The target is the serine-protein kinase RsbW from Erwiniaceae.

Target sequence: MSEPDEKIITLPATLNSLPLLGERLRQFLAPRQLAESWIFMLDLALCEAATNIIRHGYREDKTKSYGVTFSGDDRQVTVTLYDTGQPIPSALLQAAINAAEPEVEDIDRLLESGRGLRLIYDCVDEVGYQQQGNANLMTLRKNLPTTDR

Starting minibinder: GREALRRLVERELDEVLAEESDDDFEGFSAEELEVLREVFVEAMVEYFVERGSGEDGELSPSELAFLRLVARRFFSHIRANPAHYRELARRQ

A model of the two together, with the target as the first chain:
Amino acid sequence: MSEPDEKIITLPATLNSLPLLGERLRQFLAPRQLAESWIFMLDLALCEAATNIIRHGYREDKTKSYGVTFSGDDRQVTVTLYDTGQPIPSALLQAAINAAEPEVEDIDRLLESGRGLRLIYDCVDEVGYQQQGNANLMTLRKNLPTTDR
Amino acid sequence: GREALRRLVERELDEVLAEESDDDFEGFSAEELEVLREVFVEAMVEYFVERGSGEDGELSPSELAFLRLVARRFFSHIRANPAHYRELARRQ
């Protein structure tokens, strides 16, 4: 199989970018002949991650853009999102990692960000988040099915 | 088994849909919405089977909360990104 697509795909920070993002994901995955059910979970996590960047990272500033790369090996697919917006607060990341429900009294305000982050962590097998200089990097990794055929 | 889990997932999805706005998903045919429903149901069934959950027809409270969260986010994305989900439905 050919090398994974390592080129950064740059997309405008609008929700209208998601159809193209989804198309590129499916083009990348096509040689692997994965079931739609598998792709659905990764696609949903990717949509949530991109939505987080657009709405919370950039506060809906339409002049911004985010980057995406796709890669993979025999065991897993990796999607990395790049932005230069506001980082995700550590408390929200920790709540999602712990699979904890948000506190009841703050539920409405945390639900927009906290539920999306928890969904990402539950839809894929690994989530990484780090800052490199001015950039935030979110890495989504999903294990390939372990079928013998 | 898997059929019991499928019925549970379908029931939860229908309950979430009933709680949403009465607005139709504008621009979607009934056939497209049926395909999207089937994609969701199959994905969630596979998710729980892979984790050894739900084949007895029961999910824990936290698993039920997650299932309903995914359903709500799915509907939200369909409304916000109809072109993406129309293409997904037509690929089936």

All structures and outcomes here are computed by a prediction model, not measured.

We begin with His77→Glu, in the binder's third helix. The histidine lies against the target's Leu44, Cys47 and Glu48, and makes a hydrogen bond to Glu48. The mutant is predicted to bind worse, so the starting design remains our reference, the best design so far. Glutamate still touches Cys47, but it loses the hydrogen bond and sits near the target's Asp43, where the two negative charges probably repel.

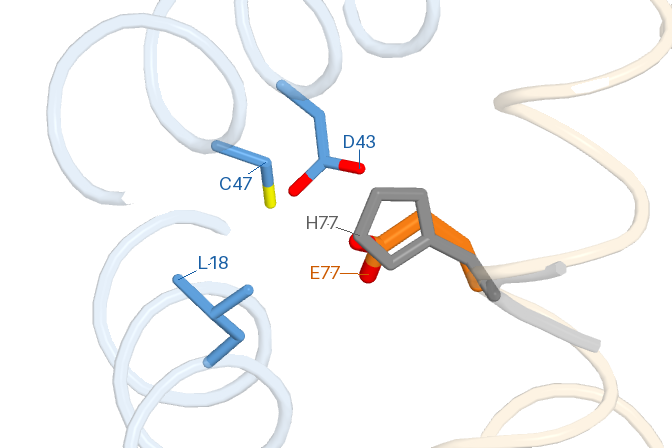
His77→Glu near target Leu18, Asp43 and Cys47, with the old binder laid onto the new pose, the old side chain in gray, the new one in orange and target residues in blue. Throughout, dashed lines are the polar contacts of just the one model drawn; the discussion ignores those that don't recur across predictions.

In the same helix, Phe66→Tyr adds a hydroxyl to a ring that rests on the target's Asp122. This design is also predicted to bind worse. Tyrosine keeps that contact, while the binder's Leu69 loses touch with target Arg115. Making room for the hydroxyl may disturb the packing nearby.

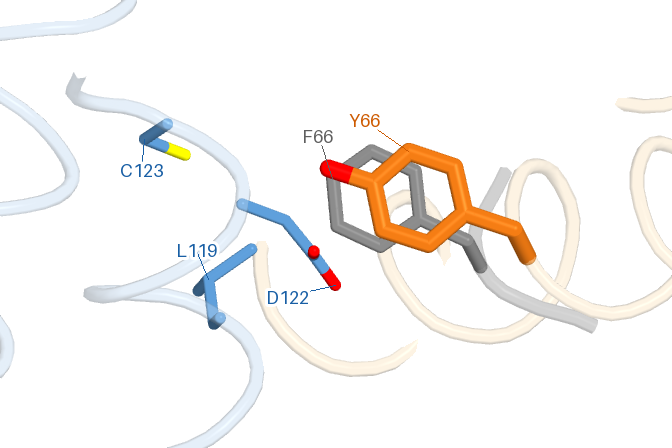
Phe66→Tyr, with target Leu119, Asp122 and Cys123.

Over in the second helix, Arg51→Trp replaces a residue that only brushes the target's Asp122. Predicted binding is far worse. Tryptophan finds no consistent partner on the target, though losing so faint a contact hardly explains so large a drop. Perhaps the positive charge matters near this acidic surface, or the bulky ring unsettles the binder itself.

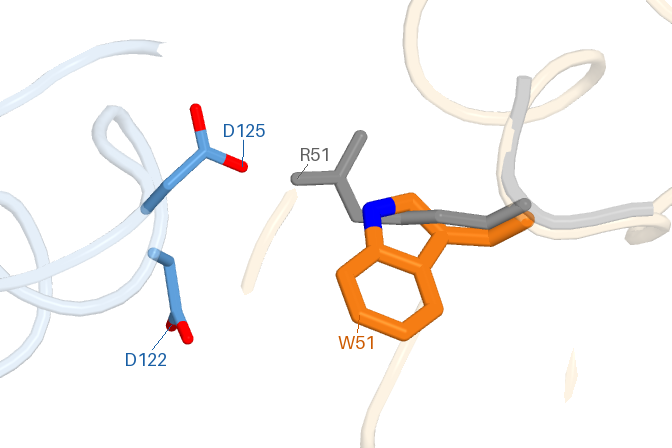
Arg51→Trp, with target Asp122 and Asp125.

Now consider Arg73→Asn, in the third helix. The arginine forms a salt bridge with the target's Glu48 and also leans on its Leu119. With asparagine, the design is predicted to bind worse. The salt bridge is gone and both contacts become marginal, which suggests that this position needs arginine's reach, its charge, or both.

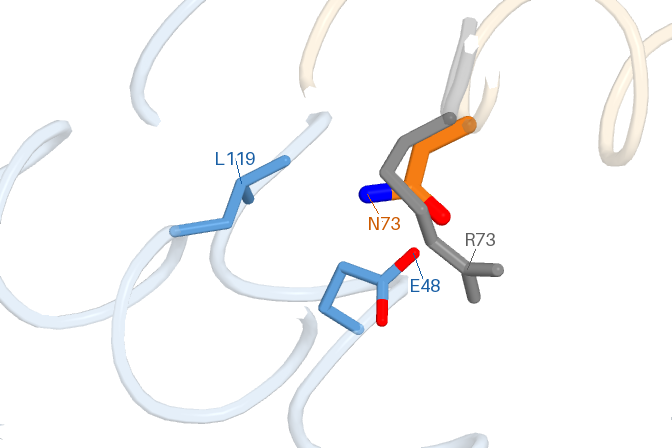
Arg73→Asn beside the target's Glu48 and Leu119.

Met44→Tyr puts an aromatic ring in the second helix, where methionine just grazes the target's Met41. The prediction is for worse binding. Tyrosine does make fuller contact with Met41, as does the binder's Ala43, but the binder's Leu69 comes away from target Leu119. A larger residue may gain contact locally while spoiling the fit elsewhere.

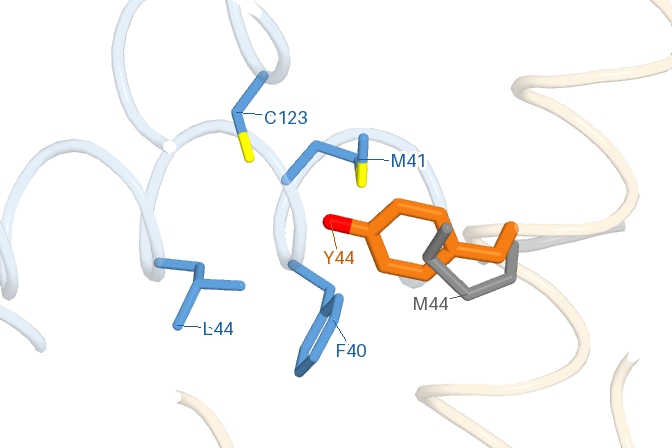
Met44→Tyr among target Phe40, Met41, Leu44 and Cys123.

Two positions along, Glu46→Ile changes a residue that sits against the target's Ser37. Here the mutant is predicted to bind worse than the reference. Isoleucine scarcely reaches the serine. A branched hydrocarbon is probably a poor partner for a hydroxyl group, compared with a longer, flexible side chain that ends in oxygens.

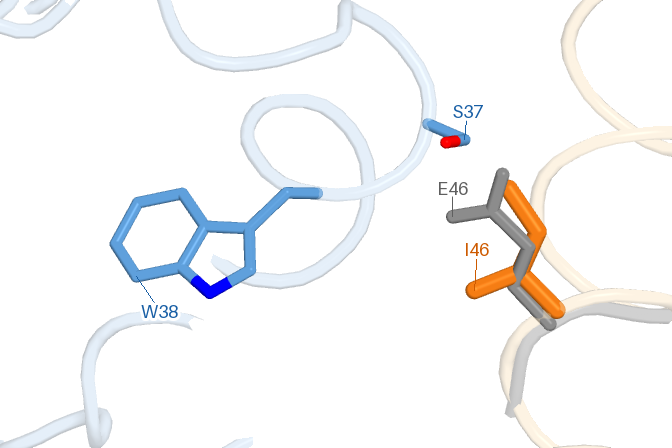
Glu46→Ile, with target Ser37 and Trp38.

At the binder's C-terminus we have Gln92→Tyr, a loop position in contact with the target's Glu36. Binding is predicted to worsen. Tyrosine still meets Glu36, and the binder's Ala43 adds a contact with target Met41, so the contacts offer no clear reason for the decline.

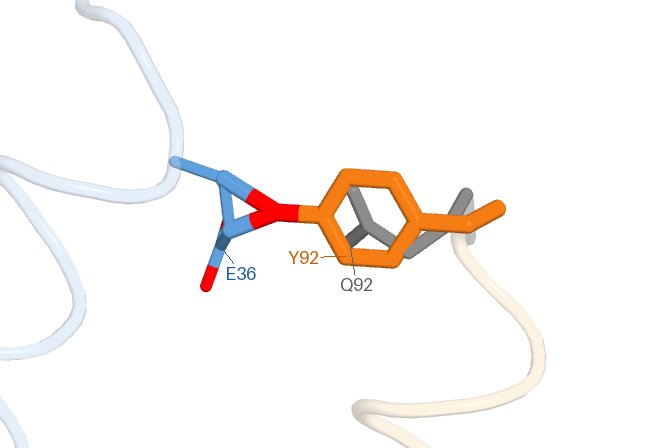
Gln92→Tyr next to the target's Glu36.

Phe40→Arg takes us back to the second helix. This binder phenylalanine rests on a target residue that happens to be Phe40 as well. The mutant is predicted to bind far worse, and the model can no longer place it reliably, so we cannot trust any new contacts. The likely cause is that a charged group replaces an aromatic ring in a hydrophobic patch, where it is costly to keep away from water.

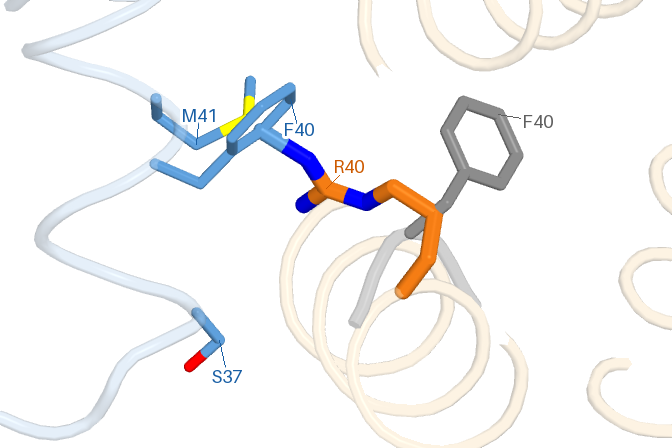
The binder's Phe40→Arg, with the target's Ser37, Phe40 and Met41.

Nearby, Glu42→Gln removes a charge from a second-helix residue that has only glancing contact with target Ser37. Predicted binding is essentially unchanged, and we keep the reference. Glutamine touches the serine just as lightly, and although the binder's Leu69 loses target Arg115, neither that contact nor the charge seems to count for much.

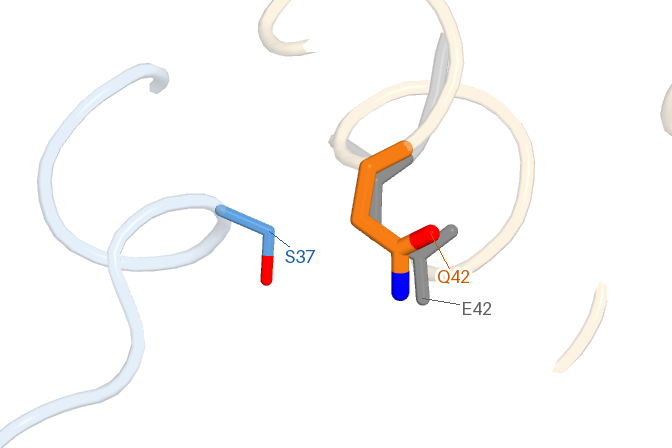
Glu42→Gln near the target's Ser37.

One helical turn back is Val39→Arg. The valine nestles against the target's Glu36 and Phe40. This design is predicted to bind far worse. Notice that arginine does form a salt bridge with Glu36, and the binder's Ala65 picks up target Pro102. But position 39 loses the target's Phe40, and binder Leu69 loses target Leu119. A new charge pair apparently cannot make up for hydrophobic contact with that ring.

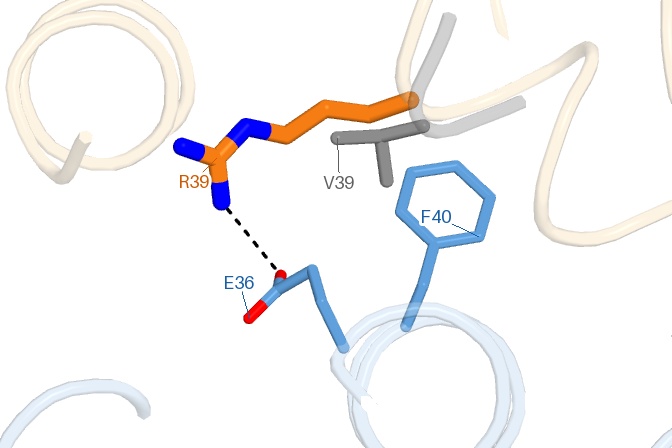
Val39→Arg, with target Glu36 and Phe40.

In the fourth helix, Arg91→Leu replaces a positive residue that lies against another, the target's Arg26. The mutant is predicted to bind about as well as the reference, and it is not carried forward. Leucine removes the pairing of like charges but also most of the contact, and the two effects may cancel.

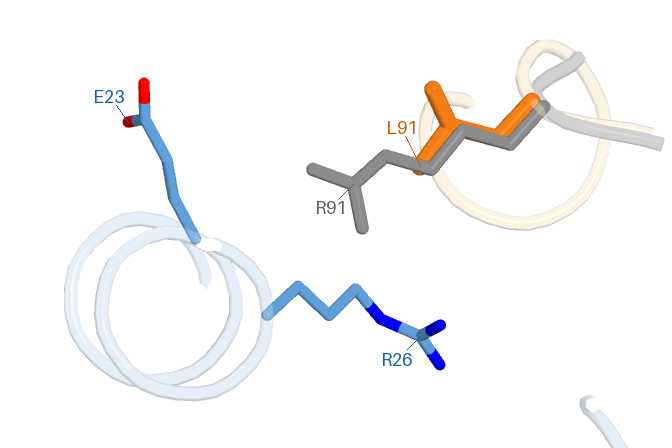
Arg91→Leu, with target Glu23 and Arg26.

Val70→Trp greatly enlarges a third-helix residue that only skims the target's Leu44 and Leu119. Predicted binding gets worse. Tryptophan reaches target Met41, Leu44, Asp122 and Cys123, and the binder's Glu42 and Ala43 gain contacts too, while its Leu69 trades target Arg115 and Leu119 for Leu110. The ring may be wedging the helices out of their preferred arrangement, so touching more of the target need not mean fitting it better.

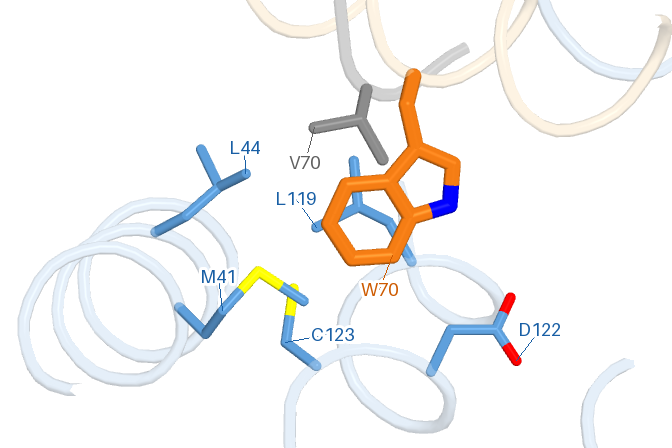
Val70→Trp among target Met41, Leu44, Leu119, Asp122 and Cys123.

Next door, Leu69→Asp puts a short acid in place of a leucine that contacts the target's Arg115 and Leu119. There is no appreciable change in predicted binding, and the reference stays. Aspartate retains only a faint contact with Leu119. The leucine therefore looks dispensable, and its lost contacts in earlier trials may have been signs of a shifted fit more than causes of the declines.

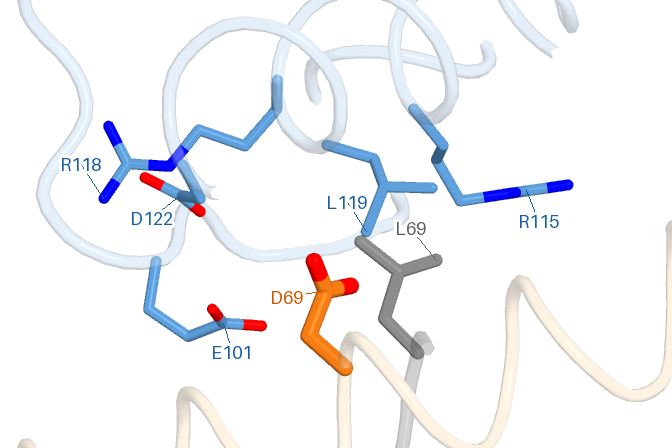
Leu69→Asp, with target Glu101, Arg115, Arg118, Leu119 and Asp122.

Ala43→Val adds two methyl groups to a second-helix residue tucked against the target's Ser37 and Phe40. The valine version is predicted to bind worse. It keeps both contacts, but the binder's Phe40 parts from the target's Phe40. Alanine's small size is probably what lets those two rings meet.

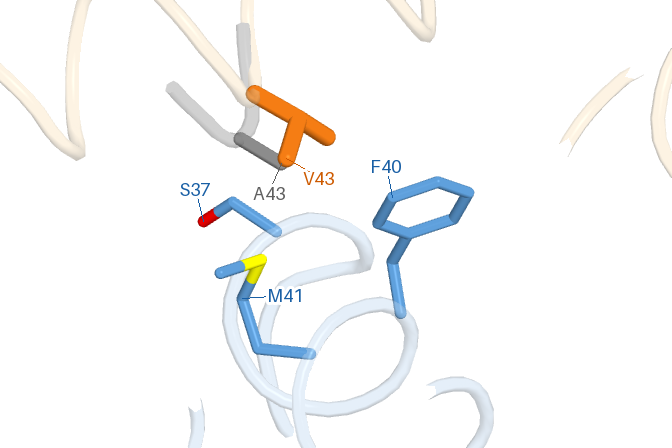
Ala43→Val facing target Ser37, Phe40 and Met41.

With Ser62→Arg we return to the third helix, at a serine that hardly reaches the target's Arg118. This mutant is predicted to bind better, and it becomes the reference. The new arginine lies near the like-charged Arg118, and far away the binder's His84 gains a contact with target Leu18. The local contacts do not explain the gain, though a small adjustment of the whole binder might contribute.

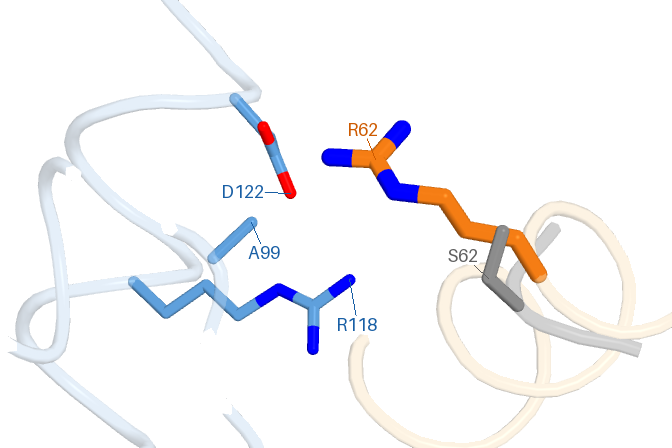
Ser62→Arg, with target Ala99, Arg118 and Asp122.

On that background comes His77→Arg. In the new reference, this third-helix histidine touches the target's Cys47 and Glu48, with a hydrogen bond to the latter. The design is predicted to bind better, so the reference now carries both mutations. Arginine keeps only the Cys47 contact, and the binder shifts on the target. Its Arg62 gains a salt bridge to Asp122, its Phe66 reaches Met41, and its Glu46 exchanges simple contact with Ser37 for a hydrogen bond. Meanwhile its Val70 leaves target Leu119, and its Arg73 loses a salt bridge to target Glu112. The benefit may come from this reseating. A positive charge may also suit the target's acidic Asp43 and Glu48, consistent with the decline we saw with glutamate.

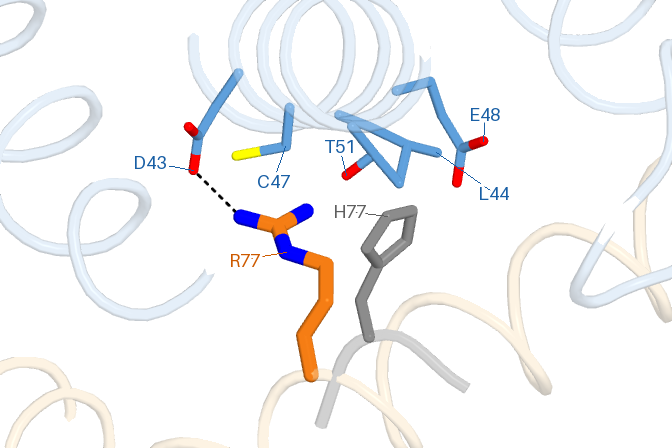
His77→Arg, with target Asp43, Leu44, Cys47, Glu48 and Thr51.

Arg62→Gln then changes the third-helix arginine that now touches the target's Glu101, pairs with its Asp122 and lies near its Arg118. Predicted binding stays about level, and arginine is retained. Glutamine makes no lasting contact with the target, so the salt bridge appears unnecessary once Arg77 is present. Attraction to Asp122 may be offset by repulsion from Arg118.

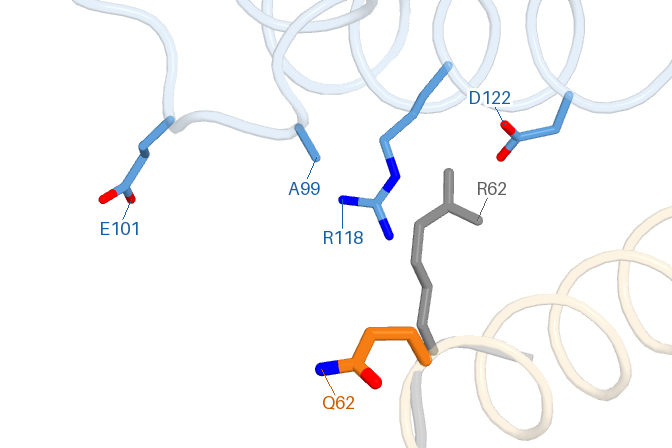
Arg62→Gln, with target Ala99, Glu101, Arg118 and Asp122.

The best design overall is therefore Ser62→Arg/His77→Arg. It is predicted to bind far better than the starting design, and its interface is modelled with confidence.

Final minibinder: GREALRRLVERELDEVLAEESDDDFEGFSAEELEVLREVFVEAMVEYFVERGSGEDGELSPRELAFLRLVARRFFSRIRANPAHYRELARRQ

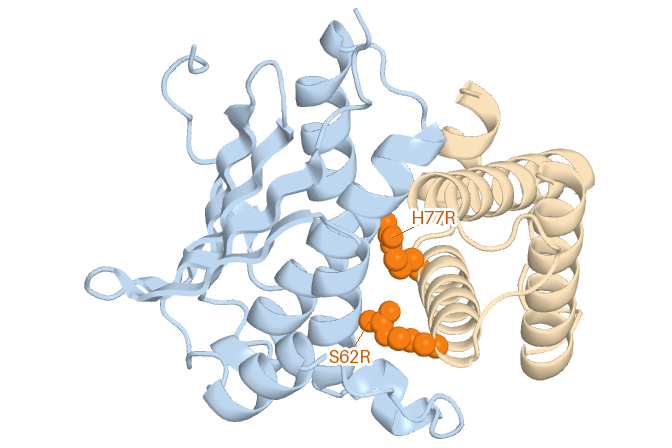
The whole final complex, with the target in pale blue, the binder in pale orange and the Ser62→Arg/His77→Arg side chains as orange spheres.

So what does RsbW want from a binder? The predictions favor a closely fitted hydrophobic center around the target's Phe40, supplied here by the binder's Val39, Phe40, Ala43, Val70 and Phe74, the last of these untested. They favor a nonpolar residue at 39, an aromatic ring at 40, a very small side chain at 43 and modest bulk at 70.

Around that center, they favor long polar side chains on the binder: glutamate at 46 for the target's Ser37, arginine at 73 for its Glu48, and arginine at 77 beside the same acidic stretch. At binder position 62, arginine is preferred to serine, although glutamine does about as well alongside Arg77. Positions 42, 69 and 91 each tolerate the one substitution tried.

The predictions argue against putting charge into the hydrophobic center, placing an acid at 77, or giving up the arginines at 51 and 73. They also disfavor larger aromatic residues at 44, 66, 70 and 92, even where the extra bulk touches more of the target.